A protein surface that mixes greasy and polar groups poses a double problem: a binder must cover the hydrocarbon without leaving amides and charges short of partners. The site considered here, on a BLUF domain-containing protein from Leeuwenhoekiella sp., is mostly helical, with leucines interspersed among glutamines and charged residues. The binder is a nanobody, numbered sequentially along its chain rather than by an antibody scheme. All structures and outcomes here are computed predictions, and none comes from experiment.

Target sequence: MEVLHTICYISKANPSLSEDEIQLLFEQVNQCNQVLGITGFLTYSFGRFFQVLEGNPKHILPLFENKIKEDQRHTEIFEVYNRSTPHQVFLKYNSKFKVVTQKEELQNIEKYLLAHRAAENSEKISRLLKPFLFFD

Starting nanobody: EVQLVESGGGLVQAGGSLRLSCAASGSDSIILEMGWYRQAPGKQRVVVASIILGGITWYSNSVKGRFTISRDNAKNTVYLQMNSLKPEDTAVYYCWLFLLDVKSYWGQGTQVTVSS

This is the structural model for those sequences.
Amino acid sequence: MEVLHTICYISKANPSLSEDEIQLLFEQVNQCNQVLGITGFLTYSFGRFFQVLEGNPKHILPLFENKIKEDQRHTEIFEVYNRSTPHQVFLKYNSKFKVVTQKEELQNIEKYLLAHRAAENSEKISRLLKPFLFFD
Amino acid sequence: EVQLVESGGGLVQAGGSLRLSCAASGSDSIILEMGWYRQAPGKQRVVVASIILGGITWYSNSVKGRFTISRDNAKNTVYLQMNSLKPEDTAVYYCWLFLLDVKSYWGQGTQVTVSS
């Protein structure tokens, strides 16, 4: 029986986006994902978005397919992971969806994922998170 | 079934104003986000402005300071007040809705033409 779904993607931010436009986008995404009961995080560095969405497949799948993939504020969307997940990786770490801008918090997420690396999604997510720890 | 009725488009001289509206009916679900996209001839459809249920707005830099988005939740209606219009604002403007049940809907589009 499937309870949760996880999507992790990296994408290229539209280079025309200003810092103000990105900040307002983050505020909108944060509030909408919290209303939808989605956990996970969104971060941005070196012109790329990295997002993890965990929650109800009835919300996660159409949100990704119909809103996220169609948003022209980013391109080159690479799906790191997109499958049902019987284990709640991020719900126990963070009870709400969060925009992460501080490197220290990203390091804490990496440590958490490494402690749970036996789960397939944790290892893939931690590997792709590393550039966001080192680049601005 | 959700129905979108767009209005307020037309022809206007540069420097003028228009107010677009889009009323949604037939939805049992709360509308999380409402917005306006535009498509100029030969171009991709791009987001102009959006507003979520909590009131946080987003504006493209090309319209920031000139356009104002607002929503009336009791009427399920989104508005776009367009001031100081320029010829480069000429496009078909599309209403877009995103609902709590994670469904999205597009209007049929309304033409805005700004003459010099």
């Amino acid at each position: 029986m499937e309870v949760l779904h996880t999507i992790c993607y990296i994408s290229k931010a539209n280079p025309s986006l200003s810092e103000d436009e990105i900040q307002l986008l983050f505020e909108q995404v944060n509030q909408c994902n919290q209303v939808l009961g989605i956990t996970g995080f969104l971060t941005y560095s070196f012109g790329r978005f990295f997002q993890v969405l965990e929650g109800n497949p009835k919300h996660i799948l159409p949100l990704f397919e119909n809103k996220i993939k169609e948003d022209q504020r980013h391109t080159e969307i690479f799906e790191v992971y997109n499958r049902s997940t019987p284990h709640q990786v991020f719900l126990k770490y963070n009870s709400k969806f969060k925009v992460v801008t501080q490197k220290e918090e990203l390091q804490n997420i990496e440590k958490y994922l490494l402690a749970h690396r036996a789960a397939e999604n944790s290892e893939k997510i931690s590997r792709l998170l590393k550039p966001f720890l080192f680049f601005d | 079934e959700v129905q979108l009725v767009e209005s307020g488009g037309g022809l206007v001289q540069a420097g003028g104003s228009l107010r677009l509206s889009c009323a949604a009916s037939g939805s049992d679900s709360i509308i999380l986000e409402m917005g306006w996209y535009r498509q100029a001839p030969g171009k991709q459809r791009v987001v102009v402005a959006s507003i979520i249920l909590g009131g946080i707005t987003w504006y493209s830099n090309s319209v920031k300071g000139r356009f104002t988005i607002s929503r009336d939740n009791a009427k399920n209606t989104v508005y776009l007040q367009m001031n100081s219009l320029k010829p480069e604002d000429t496009a078909v403007y599309y209403c877009w809705l995103f609902l709590l049940d994670v469904k999205s809907y597009w209007g049929q589009g309304t033409q805005v033409t700004v003459s010099s």

Each variant is built from, and compared with, the best design so far, called the reference. At first this is the starting nanobody.

Variant 1 combines Ser50→Tyr and Thr57→Leu in CDR2. Ser50 hydrogen-bonds to the target's Gln28, while Thr57 only grazes that residue and Leu24. The result is a large predicted loss, and the nanobody can no longer be placed reliably. A bulky ring may not fit where the small serine meets the glutamine, though the two changes cannot be separated.

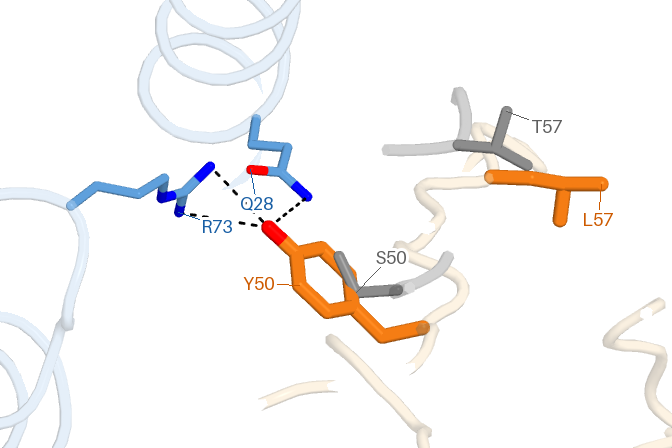
Ser50→Tyr and Thr57→Leu, with old side chains in gray, new ones in orange, and target Gln28 and Arg73 in blue. Here and below, any dashes link polar atoms that lie close in one sampled model; the text counts only contacts that most of the models share.

Variant 2 makes Ile52→Phe in CDR2 and Leu100→Met in CDR3. Ile52 rests against target Gln28, Gln31 and Cys32, and Leu100 lightly brushes target Val35, Leu36 and His59. The calculation strongly disfavors the pair and gives no dependable complex. Since position 52 is the more closely engaged, crowding by the phenyl ring is a reasonable suspicion.

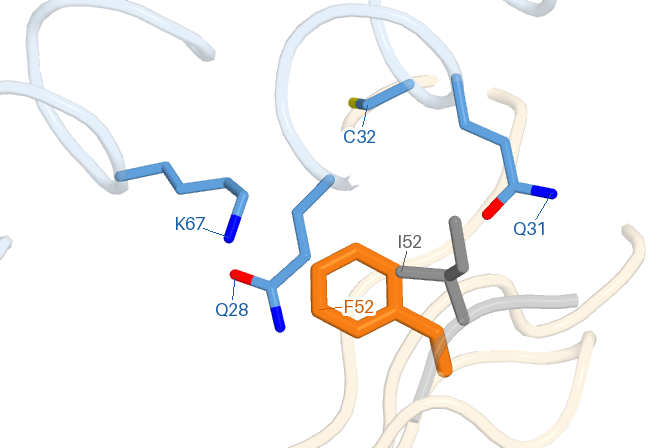
Ile52→Phe beside target Gln28, Gln31, Cys32 and Lys67.

Variant 3 pairs Ile52→Ser, at the same glutamine patch, with Trp58→Phe. Trp58, also in CDR2, lies across target Glu21, Leu24, Leu25 and Arg73 and hydrogen-bonds to the Glu21 backbone. These changes are predicted to impair binding severely, leaving the docking uncertain. Both side chains shrink, and phenylalanine has no donor on its ring, so too much contact may disappear at once.

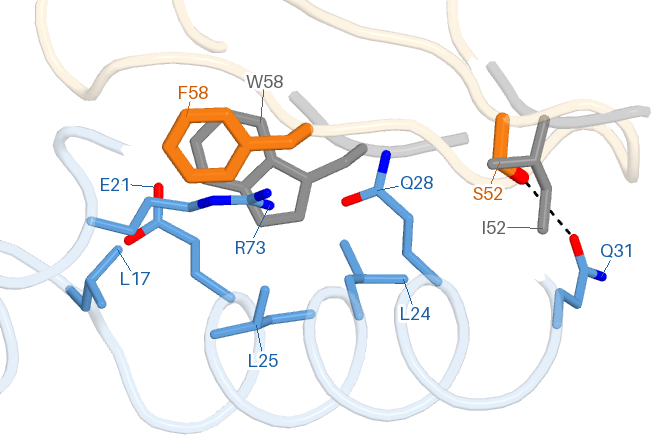
Ile52→Ser and Trp58→Phe with target Glu21, Leu24, Leu25, Gln28, Gln31 and Arg73.

Variant 4 introduces Ile52→Thr and Thr57→Ala, replacing the hydrocarbon against target Gln28, Gln31 and Cys32 along with a marginal contact. The predicted effect is positive, and this becomes the reference. Thr52 stays against Gln28 and hydrogen-bonds to Gln31, which also gains a bond to the binder's Gly54 backbone and contact with its Ile56. In the framework, Val47 leaves target Arg73 and Asn61 loses its bond to target Ser18. Threonine plausibly suits this patch because it keeps isoleucine's branched shape while offering the amide a hydroxyl, although Ala57 may contribute.

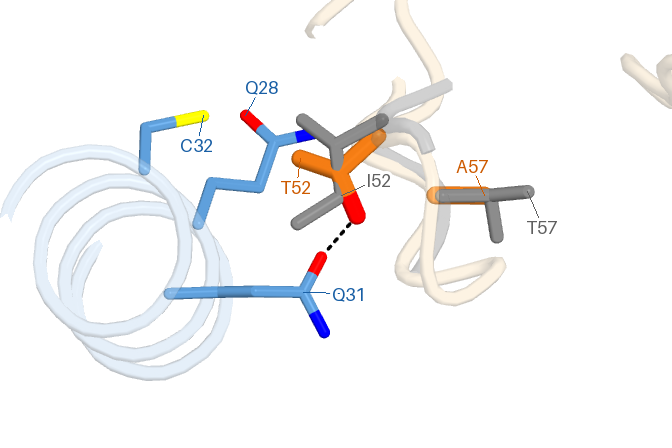
Ile52→Thr and Thr57→Ala with target Gln28, Gln31 and Cys32.

Variant 5 carries Ala57→Lys and Trp58→Tyr. Ala57 scarcely reaches target Leu24 and Gln28, whereas Trp58 covers the patch around Leu24 and Leu25. The computed effect is neutral, so the reference stands. Lys57 remains peripheral. Tyr58 covers the same residues as tryptophan without the bond to target Glu21, and the binder's Val47 returns to Arg73. Aromatic coverage may matter more here than that hydrogen bond.

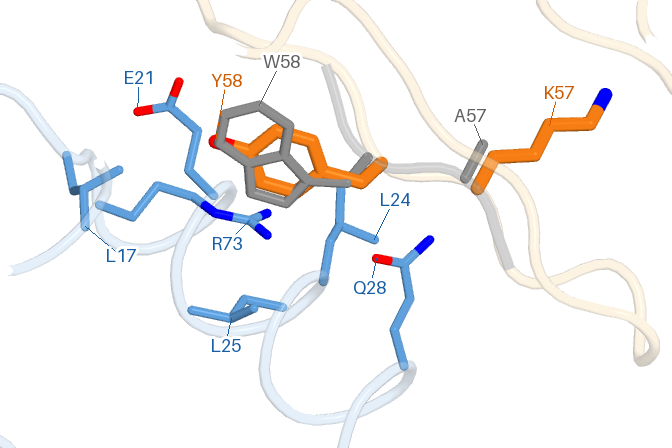
Ala57→Lys and Trp58→Tyr with target Glu21, Leu24, Leu25, Gln28 and Arg73.

Variant 6 combines Trp58→Tyr with Gly55→Asp, at a CDR2 position that has no lasting target contact. The calculation finds essentially no difference, and neither change is kept. Asp55 also stays clear of the target, and Tyr58 behaves as before. Framework contacts with target Arg73 and Ser18 return, while the binder's Arg45 loses a backbone hydrogen bond to target Gln72. Tyrosine again looks like an adequate substitute.

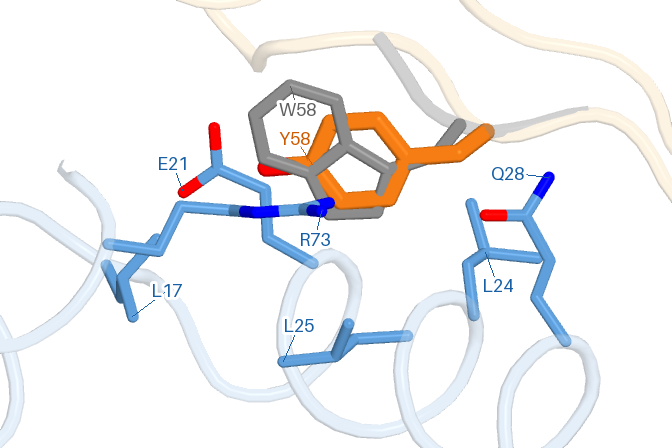
Trp58→Tyr among target Leu17, Glu21, Leu24, Leu25, Gln28 and Arg73.

Variant 7 makes Leu32→Ile in CDR1 and Leu100→Glu in CDR3. Leu32 sits against target Val35 and Leu36, and Leu100 skims those residues and His59. This is a predicted gain, and both changes enter the reference. Ile32 keeps the leucine's contacts and also reaches target Cys32. Glu100 stays at the margin, near Leu36 and His59, and the binder's Asn61 loses its packing against Glu21. Isoleucine's branching may fit the hydrophobic patch better, and glutamate may suit a loosely covered position, but either could account for the gain.

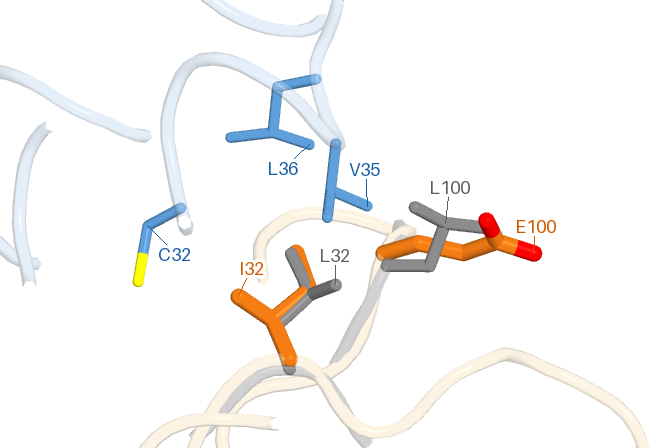
Leu32→Ile and Leu100→Glu with target Cys32, Val35 and Leu36.

Variant 8 brings Thr52→Tyr and Gly54→Thr. Both old residues hydrogen-bond to target Gln31, the glycine through its backbone, and Thr52 also leans on Gln28. The pair is computed to be highly unfavorable, with no trustworthy arrangement of the complex. As with phenylalanine, a ring at 52 may be too large, and the loop may also need glycine's conformational freedom at 54.

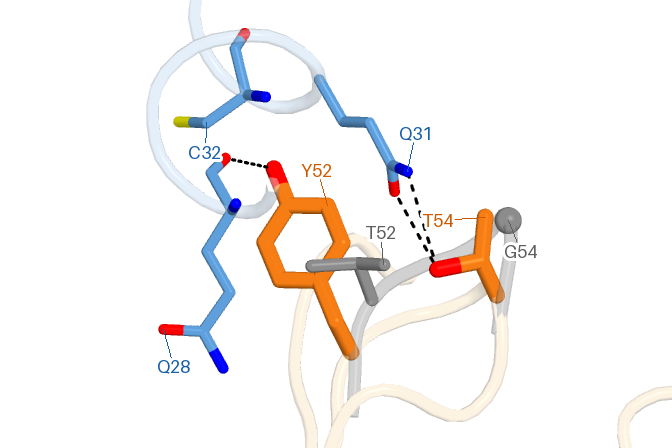
Thr52→Tyr and Gly54→Thr beside target Gln28, Gln31 and Cys32.

Variant 9 joins Ile56→Leu in CDR2 to Phe98→Tyr in CDR3. Ile56 lies along target Glu27 and Gln28, with a backbone hydrogen bond to the latter, and Phe98 covers target Leu63 and Lys67. The predicted effect is negative. Yet both new residues keep those interactions, with Leu56 also touching target Gln31 and Tyr98 reaching Leu36. The contacts do not explain this loss.

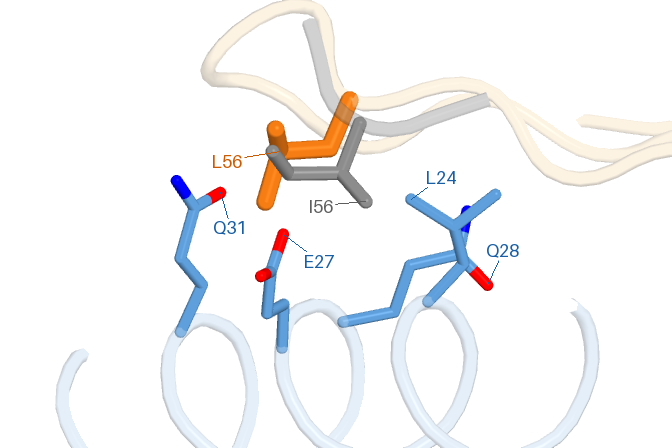
Ile56→Leu with target Leu24, Glu27, Gln28 and Gln31.

Variant 10 couples the same Ile56→Leu with Ile32→Thr, where isoleucine meets target Cys32, Val35 and Leu36. A large predicted loss follows, and the binding geometry is unresolved. Because Leu56 allows a defined complex in variant 9, suspicion falls on Thr32, which would bring a hydroxyl and less hydrocarbon to a nonpolar patch. That change is not tested alone, however.

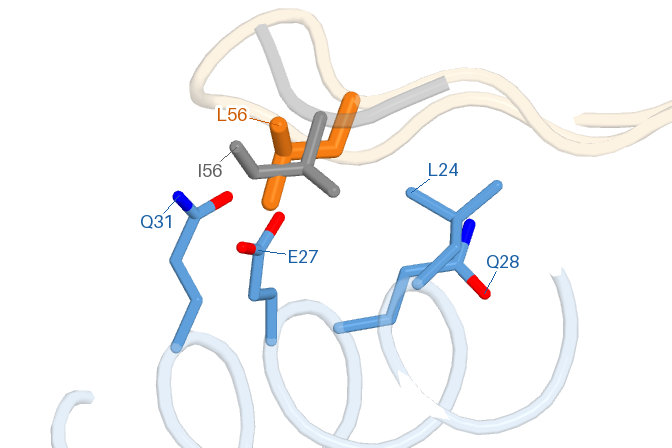
Ile56→Leu near target Leu24, Glu27, Gln28 and Gln31.

Variant 11 makes Ser50→Thr and Thr52→Lys. Ser50 holds target Gln28 through side-chain and backbone hydrogen bonds, while Thr52 spans Gln28 and Gln31. The combination is strongly disfavored by the calculation, which settles on no convincing complex. An extra methyl at 50 or a long, charged chain at 52 could each disrupt this compact polar network.

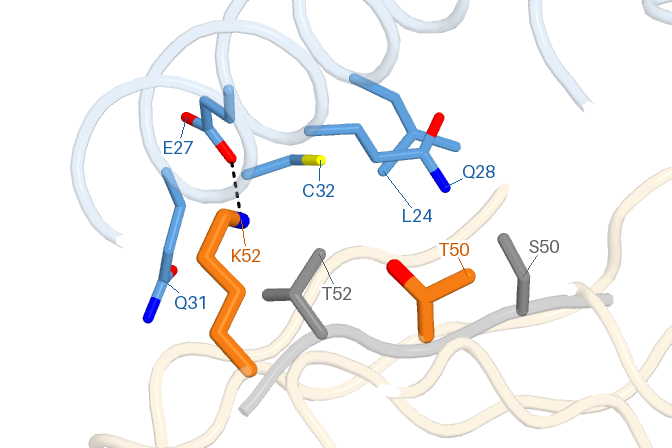
Ser50→Thr and Thr52→Lys with target Leu24, Glu27, Gln28, Gln31 and Cys32.

Variant 12 pairs Thr52→Val with Phe98→Tyr, altering the residue bonded to target Gln31 and the ring over target Leu63 and Lys67. It is predicted to impair binding. Val52 touches Gln28, Gln31 and Cys32 but lacks the hydrogen bond, and Tyr98 keeps the ring's contacts. The binder's Val102 withdraws from target His59 and Pro62, although its Lys64 gains a salt bridge to Asp20. Valine nearly matches threonine in shape, which suggests that the hydroxyl matters, but Tyr98 also appears in variant 9 and may share the blame.

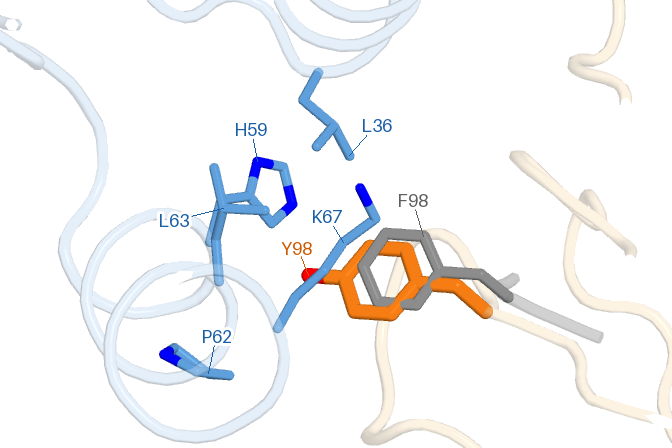
Phe98→Tyr among target Leu36, His59, Pro62, Leu63 and Lys67.

Variant 13 introduces Ile56→Lys and Val102→Gln. Ile56 flanks target Glu27 and Gln28, and Val102, in CDR3, contacts target His59, Pro62 and Leu63. The predicted effect is strongly negative. Lys56 keeps the backbone bond but loses the side-chain packing, and forms no salt bridge with Glu27. Gln102 meets target Leu36, His59 and Pro62 and makes a backbone hydrogen bond to Asn66, while the binder's Ile32 slips off Val35. Lost packing at 56 is a plausible cause: a nearby opposite charge need not repay the removal of a fitted hydrocarbon.

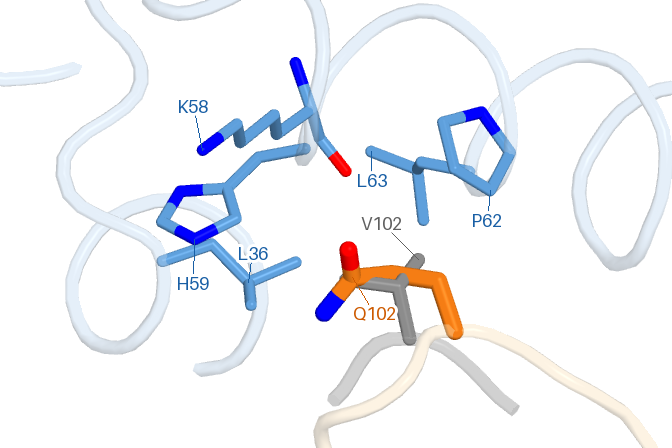
Val102→Gln with target Leu36, Lys58, His59, Pro62 and Leu63.

Variant 14 makes Ile32→Leu and Thr52→Ser, at the positions facing the target's Cys32, Val35 and Leu36 patch and its glutamine pair. This is computed to be unfavorable. Ser52 preserves threonine's contacts, including the bond to Gln31, whereas Leu32 no longer reaches target Cys32. The result fits a preference for isoleucine at 32, though serine's missing methyl may also cost something.

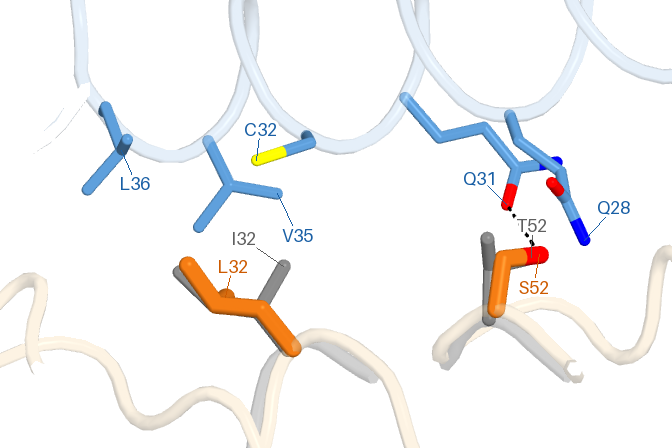
Ile32→Leu and Thr52→Ser with target Gln28, Gln31, Cys32, Val35 and Leu36.

Variant 15 changes neighbors in CDR2, Leu53→Lys and Gly54→Ala. Leu53 has only glancing contact with target Gln31, to which the Gly54 backbone hydrogen-bonds. The outcome is a predicted loss. Both new residues merely brush Gln31, and the backbone bond is gone. Even a methyl at 54 may shift the loop, an inference consistent with variant 8, although Lys53 cannot be excluded.

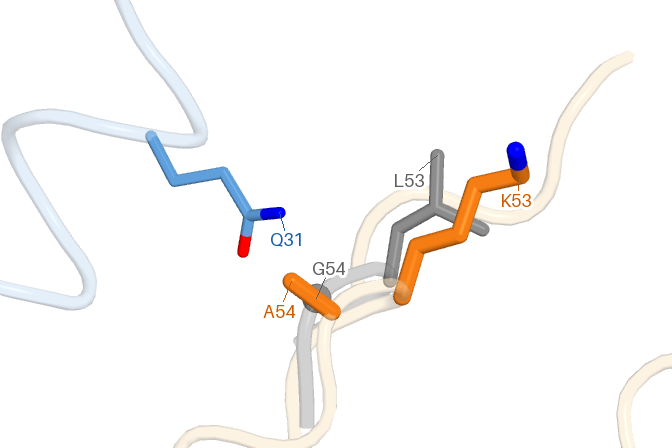
Leu53→Lys and Gly54→Ala beside target Gln31.

Variant 16 combines Asp101→Ser and Val102→Gly in CDR3. Asp101 has no persistent target partner, and Val102 rests on target His59, Pro62 and Leu63. The pair is favored by the calculation and becomes the reference. Gly102 gives up valine's packing and makes a backbone hydrogen bond to target Asn66, while Ser101 just reaches Pro62. Elsewhere, Thr52 gains target Cys32, Asn61 regains target Ser18, and Val47 trades a backbone bond to target Gln72 for contact with Arg73. A smaller, more flexible loop may let the whole nanobody settle better. The Asn66 bond is no guarantee by itself, since variant 13 also has it.

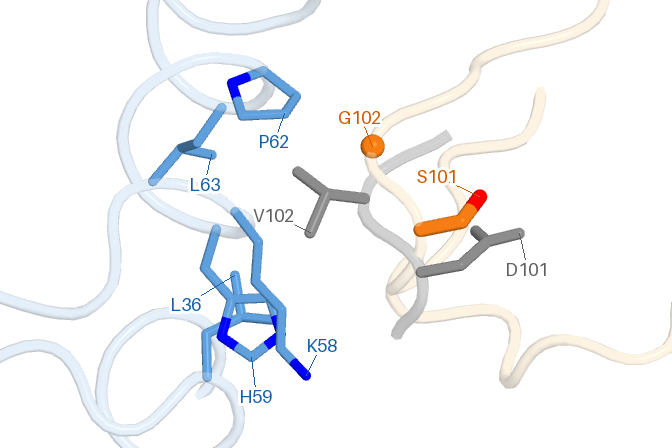
Asp101→Ser and Val102→Gly with target Leu36, Lys58, His59, Pro62 and Leu63.

Variant 16 is the best design overall, carrying Leu32→Ile, Ile52→Thr, Thr57→Ala, Leu100→Glu, Asp101→Ser and Val102→Gly. It represents a large predicted gain over the start, with moderate confidence in the modelled interface.

Final nanobody: EVQLVESGGGLVQAGGSLRLSCAASGSDSIIIEMGWYRQAPGKQRVVVASITLGGIAWYSNSVKGRFTISRDNAKNTVYLQMNSLKPEDTAVYYCWLFLESGKSYWGQGTQVTVSS

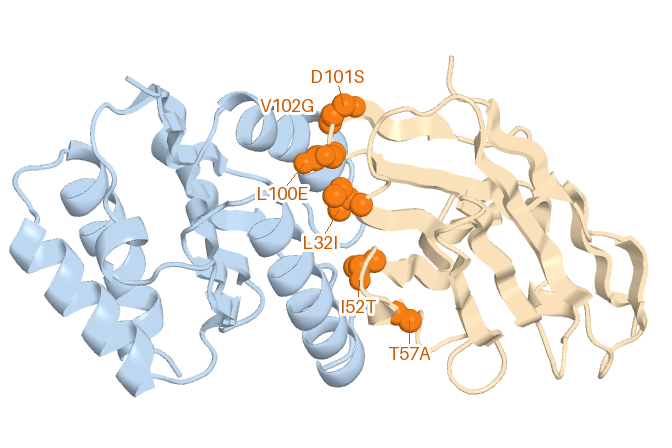
The final complex, with the target in pale blue, the binder in pale orange, and side chains that differ from the start as orange spheres.

For this target, the predictions favor a compact CDR2 that satisfies the amides of Gln28 and Gln31: serine at 50, threonine at 52 and glycine at 54, with isoleucine at 56 alongside. Hydrophobic contacts flank this polar center. Binder position 32 does best with isoleucine against target Cys32 and Leu36, position 58 accepts tryptophan or tyrosine over Leu24 and Leu25, and position 98 fares better with phenylalanine than tyrosine over Leu63 and Lys67. The binder's Glu33 forms a salt bridge with that lysine and Trp96 lies against it, though neither is varied. In CDR3, the calculation favors glutamate at 100 followed by small residues at 101 and 102.

Because the changes come in pairs, each preference remains an inference. The designs predicted to bind worse point to what to avoid: added bulk at 50 or 54, a ring or long charged chain at 52, and polar replacements for the isoleucines at 32 and 56.